# Reviewing a nanobody against a bacterial P-II nitrogen regulator

The starting design is a nanobody (VHH) set against a bacterial P-II family nitrogen regulator. Every structure and binding effect described here is computed rather than measured.

Target: MKNAWDERSGGTLELIVLVIKQAKFLDEILTGFVDIGIRGATVVGGRGMGQVLSSDVPIFASLKDMLPGLEFDTHMVFSVADREQVEKAMALVKEVCGDCDEDGIGVLFTLPVGRFMPIKG

Starting design: QVQLQESGGGLVQPGGSLRLSCAASGRTDSIHSMSWFRQAPGKEREFVAVALRSRGRAFYADSVQGRFTVSRDDAKNTVYLQMNSLKPEDTAVYYCAIDEPGDYPVSSRYWGQGTQVTVSS

Backbone model:
């Protein structure tokens, strides 16, 4: 059986965007991603709007003055996957994060990938 | 190359049970996950369950949580799907799938031929 991504189209590829506030889940999620066939992901540290609004940023502060005290309370994970992997990833993330706390921990959403080109080094 | 052979489908009344099996053969030493998907008439293929290699973890679609159990026998490279409390909505062709590491995003997924499950009076 063939599916759409075997026919050289990005129409079935999606960008997974996971935004989570607790880094303790990252190891289990990333390990699970490998196990379900997602080969790679990129993790970026960030600051949520609440952290930014509560931080004290002096009018005379330089970027260098901010970097030593910059703490990330939010982590974003980006990965390109096909639809079947997205379904598995959503189930994995729900189990890992939903079992730990009923409070909001983050969000997972996807965006369609229009064109895809791997870059080989 | 990996070959997948499914068995165990059939006709069952609502509330009944079935157990599906899927044996993998060929080059199987790098299988990371073994999973089940299903496709009902007129619908897109959807995720059902996945059995991960690591620590025997398993994850399920919301629609089958608590009713279906996936398990794997790594010595036999076989995945099982125990389906209990079957409903007419579970009627579908059930596919076994495995994912192996490949080029990003995923290019090494193998599918079985499918086995029909029909839940009807």
């Amino acid at each position: 059986m063939k599916n759409a991504w075997d026919e050289r189209s990005g129409g079935t590829l999606e960008l997974i965007v996971l935004v989570i506030k607790q880094a303790k889940f990252l190891d289990e999620i990333l390990t699970g991603f490998v196990d379900i066939g997602i080969r790679g992901a990129t993790v970026v540290g960030g600051r949520g709007m609440g952290q930014v609004l509560s931080s004290d940023v002096p009018i005379f502060a330089s970027l260098k003055d901010m970097l030593p005290g910059l703490e990330f309370d939010t982590h974003m994970v980006f990965s390109v996957a096909d639809r079947e992997q997205v379904e598995k990833a959503m189930a994995l993330v729900k189990e890992v994060c939903g079992d730990c706390d009923e409070d909001g921990i983050g969000v997972l959403f996807t965006l369609p990938v229009g064109r895809f080109m791997p870059i080989k080094g | 190359q990996v070959q997948l052979q499914e068995s165990g489908g059939g006709l069952v009344q609502p509330g009944g049970s079935l157990r599906l099996s899927c044996a993998a053969s060929g080059r199987t030493d790098s299988i990371h996950s073994m999973s089940w998907f299903r496709q009902a008439p007129g619908k897109e293929r959807e995720f059902v369950a996945v059995a991960l290699r690591s620590r025997g973890r398993a994850f399920y679609a919301d629609s089958v949580q608590g009713r279906f159990t996936v398990s794997r026998d790594d010595a036999k490279n076989t995945v099982y799907l125990q389906m209990n409390s079957l409903k007419p909505e579970d009627t579908a062709v059930y596919y076994c799938a495995i994912d192996e590491p490949g080029d990003y995003p995923v290019s090494s997924r193998y599918w079985g031929q499918g086995t029909q499950v029909t839940v009807s009076s």

Numbering is sequential along each chain, not by antibody convention. The binder's framework and CDR2 lie along the target's helices: F37, F47 and F59 cover the stretch from target E84 to E95, while L52 and S54 meet target D35. CDR3 reaches the loops, with Y104 and P105 against target F116, and its D99 pairs with target K88. Each round modifies the parent sequence, the best design so far.

## Round 1: F59H + V106K

With F59H + V106K, the complex is predicted to be more loosely bound. In the parent sequence, F59 (CDR2) covers target A91, L92 and E95, and V106 (CDR3) meets target Q85. Both become more polar, but the variant has no reliable placement to show which matters.

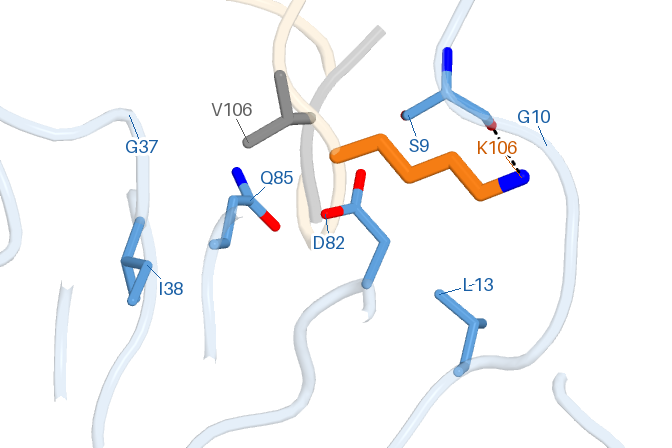
V106K near target G10, L13 and Q85, with the old side chain gray, the new one orange and target residues blue. These views use one predicted model apiece and draw its polar contacts as dashes; the discussion ignores those that don't recur across predictions.

## Round 2: H32Y + L52N

If we introduce H32Y + L52N, the model gives looser binding. H32 (CDR1) grazes target V34 and D35, and L52 rests against D35. The variant's position is uncertain, leaving the two substitutions' effects unresolved.

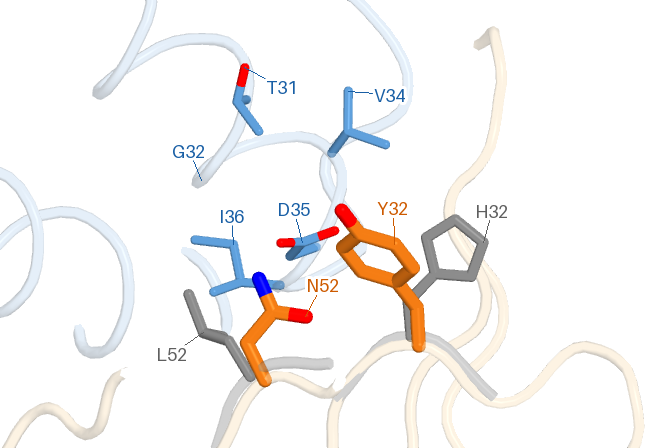
H32Y + L52N overlaid on the earlier pose, near target V34 and D35.

## Round 3: Y104H

The Y104H binder is a weaker predicted hit than the parent sequence. Y104 lies against target R39, G40 and F116. Histidine yields no dependable pose, perhaps because its smaller ring covers this patch poorly.

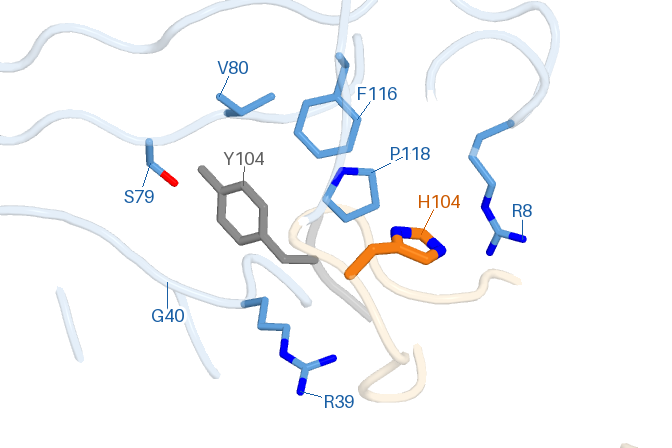
Y104H near target R39, G40 and F116.

## Round 4: G102D

Built from the parent sequence, G102D is computed to be the weaker binder. G102 (CDR3) hydrogen-bonds to target R39 through its backbone. Aspartate could in principle pair with that arginine, yet no clear pose emerges, suggesting the loop needs glycine's flexibility or small size.

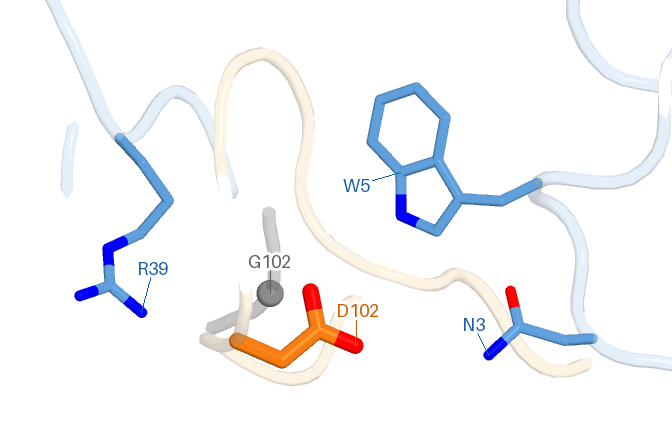
G102D near target W5 and R39.

## Round 5: L52S

With L52S, the modelled complex seems more tightly bound. Serine only brushes target D35, where leucine pressed against it, and binder S107 gains a hydrogen bond to the target's G37 backbone. A small polar group may suit this acidic neighbor better. L52S joins the parent sequence.

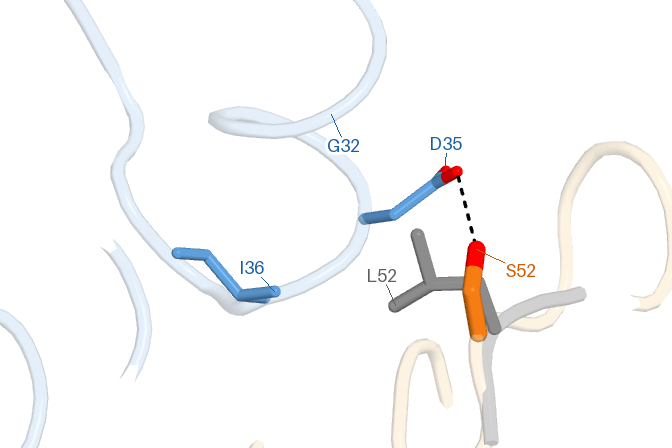
L52S near target G32, D35 and I36.

## Round 6: G102E + P105F

Introducing G102E + P105F gives looser predicted binding. The pair replaces the glycine bonded to target R39 and the proline nestled against target L13, V80 and F116. The variant cannot be placed reliably; either substitution might distort CDR3.

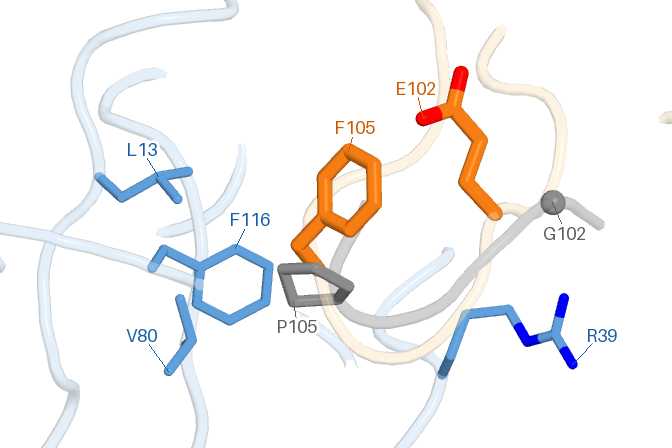
G102E + P105F near target L13, R39, V80 and F116.

## Round 7: D99I + Y104R

The D99I + Y104R binder is a far weaker predicted hit, with no trustworthy pose. Isoleucine cannot keep D99's salt bridge to target K88, and arginine brings positive charge where Y104 meets target R39. Both are plausible costs.

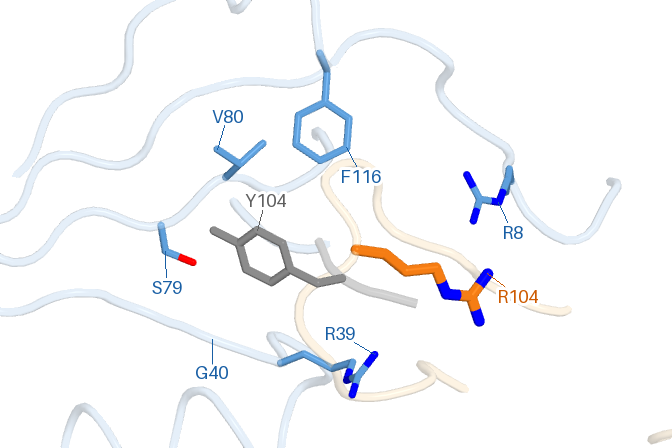
Y104R overlaid on the earlier pose, near target R39, G40 and F116.

## Round 8: G102Y + S108R

The G102Y + S108R variant is computed to be much the weaker binder. S108 (CDR3) has no lasting target contact, while G102 bonds to target R39. The added bulk may crowd the loop, though the pose is too uncertain to tell.

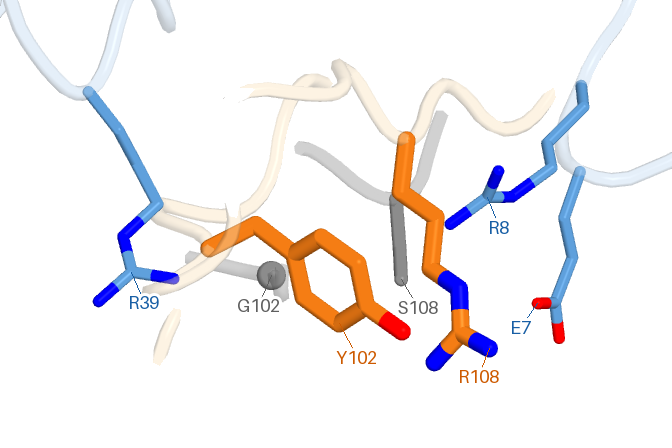
G102Y + S108R overlaid on the earlier pose, near target E7, R8 and R39.

## Round 9: S35Y + S108R

With S35Y + S108R, the predicted complex seems far more loosely bound and has no settled arrangement. S35 (CDR1) sits at the edge of target K88, where tyrosine may not fit. S108R is shared with the previous round, but neither round isolates it.

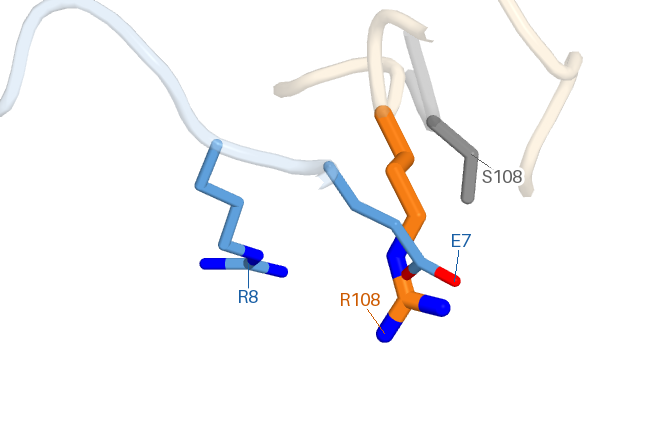
S108R overlaid on the earlier pose, near target E7 and R8.

## Round 10: M34V + V106R

If we introduce M34V + V106R, the prediction is tighter binding. Binder position 34 (CDR1) makes no steady contact either way. V106 rests on target D82, whereas arginine reaches target G10 and L13 and hydrogen-bonds to the G10 backbone. Binder H32 settles against target D35, while F37 leaves target K88. Arginine's reach is a plausible explanation, though it is not tested alone. Both substitutions carry forward.

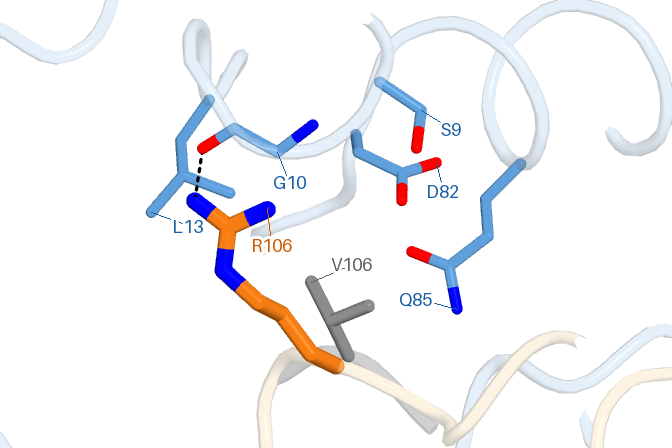
V106R near target G10, L13 and D82.

## Round 11: S33W + Y104N

The S33W + Y104N binder is a much weaker predicted hit. In CDR1, tryptophan spreads over target V34 to G37, replacing serine's hydrogen bond to the D35 backbone. Asparagine loses Y104's contact with target G40 and its bond to the V80 backbone, merely skimming F116 and P118. The binder shifts, and S107 loses its bond to target G37.

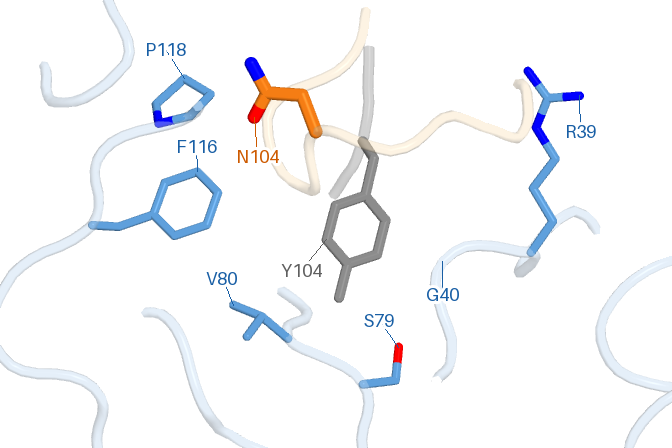
Y104N near target G40, V80, F116 and P118.

## Round 12: H32F + S52M

The H32F + S52M variant is expected to be the weaker binder. Phenylalanine keeps histidine's contact with target D35. Methionine lies against target D35 and I36 but gives up the hydrogen bond S52 makes to D35 in the current parent sequence, a possible cost. Binder R57 also loses a salt bridge to target E95.

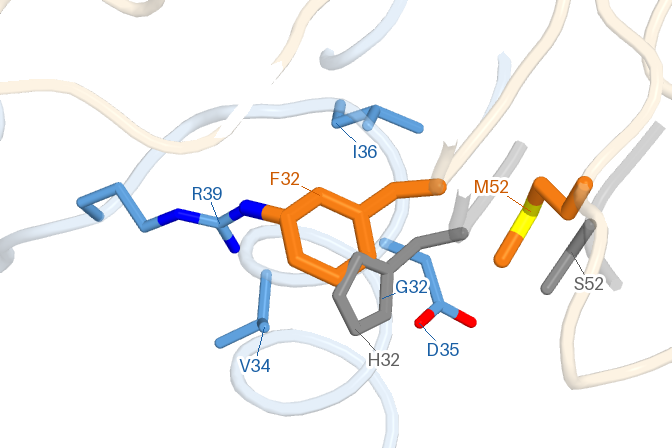
H32F + S52M near target D35 and I36.

## Round 13: H32L + S107N

With H32L + S107N, the computed complex seems more tightly bound. Position 32 moves from target D35 to G37, and asparagine in CDR3 preserves serine's bond to the G37 backbone. The binder shifts: S33 trades its bond to the target's D35 backbone for bonds to the I36 backbone and K88, while Y104 leaves target G40. This reseating may explain the gain. Both substitutions are kept.

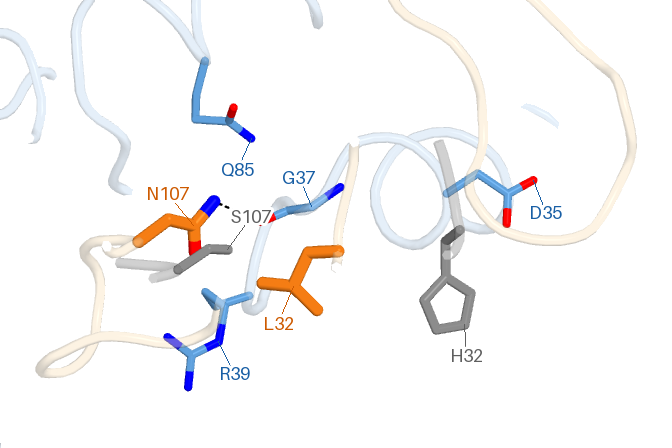
H32L + S107N near target D35, G37 and R39.

## Round 14: S35T + R106Q

Introducing S35T + R106Q gives far looser predicted binding and no credible pose. Threonine adds a branch beside target K88. R106 now bonds to the target's G11 backbone, touches L13 and binds R39 through its own backbone; the shorter, neutral glutamine may not sustain that arrangement.

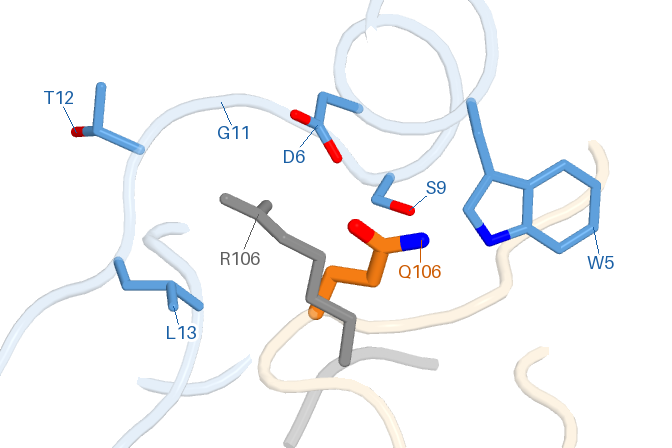
R106Q overlaid on the earlier pose, near target S9, G11 and L13.

## Round 15: S52D + R53Y

The S52D + R53Y binder is a far weaker predicted hit. Both CDR2 residues border target D35, R53 only lightly. Adding an acid and removing a base there could cause repulsion, but no reliable pose confirms it.

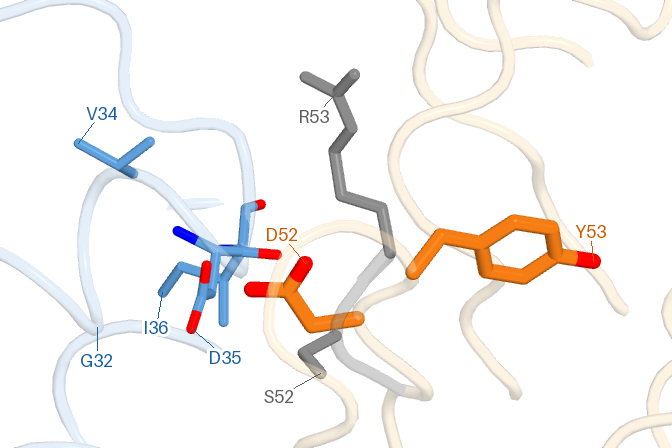
S52D + R53Y overlaid on the earlier pose, near target D35 and I36.

## Round 16: Y104F

The Y104F variant is modelled as much the weaker binder. The pose shifts, and tyrosine's contacts with target R39 and F116 give way to a backbone-to-backbone hydrogen bond with target A41. Only the hydroxyl is removed, so that group probably helps position the ring.

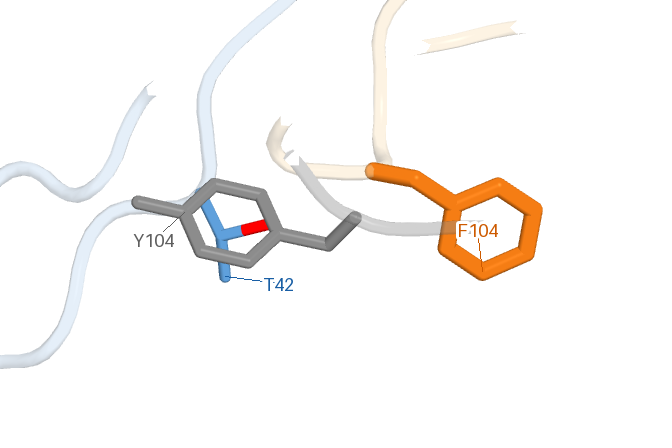
Y104F near target T42, with the old binder overlaid on the new pose.

## Round 17: D103E

With D103E, the predicted complex seems about as tightly bound. Aspartate at this CDR3 position has no steady partner; the longer glutamate forms a salt bridge with target K120, and binder R106 adds a bond to the target's G10 backbone. These contacts bring no clear gain, and the parent sequence stands.

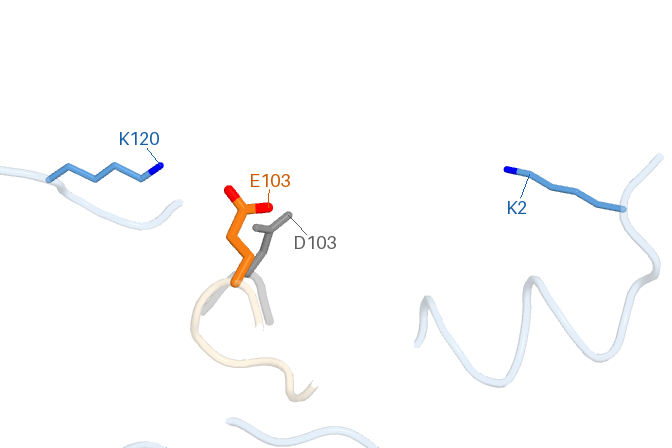
D103E near target K2 and K120.

## Round 18: R53W + E100M

If we introduce R53W + E100M, the model gives tighter binding. R53 grazes target D35, but neither tryptophan nor either residue at CDR3 position 100 contacts the target steadily. Binder R55 gains a salt bridge to target D35 and F59 reaches target G32, while the bonds from S33 to target K88 and E44 to target R83 disappear. The contacts do not clearly explain the gain. Both substitutions are kept.

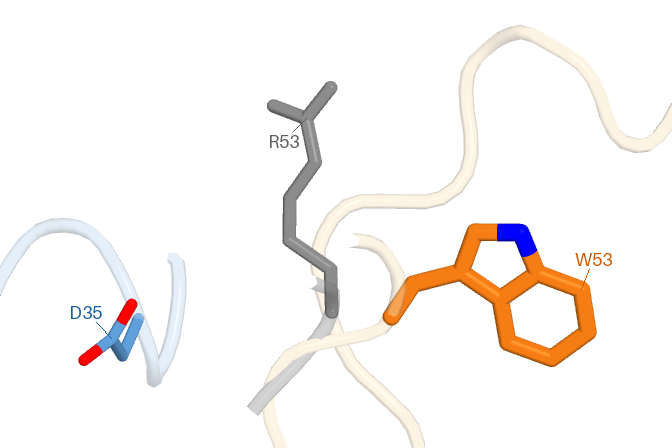
R53W near target D35.

## The resulting design

The best design carries H32L + M34V + L52S + R53W + E100M + V106R + S107N. It is predicted to bind far better than the start, with a confidently modelled interface.

Final design: QVQLQESGGGLVQPGGSLRLSCAASGRTDSILSVSWFRQAPGKEREFVAVASWSRGRAFYADSVQGRFTVSRDDAKNTVYLQMNSLKPEDTAVYYCAIDMPGDYPRNSRYWGQGTQVTVSS

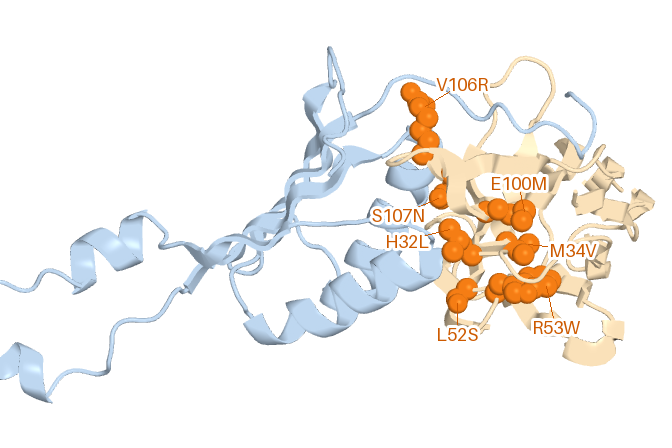
The final complex, with the target pale blue, the binder pale orange and side chains that differ from the start as orange spheres.

## What this target wants

On the target's helices, the predictions favor aromatic cover from binder F37, F47 and F59, bordered by complementary charges: D99 to target K88, D62 to K94, R55 to D35, R57 to E28 and E95, and R45 and R109 to E84. These contacts are modelled, but none is tested individually.

Near target D35 to G37, they favor small, neutral serine at binder position 52, with L32, S33 and N107 engaging the I36 and G37 segment. At the target's loops, they favor glycine at 102, tyrosine with its hydroxyl at 104, compact proline at 105 and a long arginine at 106.

Avoid replacing G102 or Y104, since even single substitutions there weaken predicted binding. Larger residues at 33 and 35, an acid at 52 and arginine at 108 also warrant caution, though that evidence comes only from paired substitutions.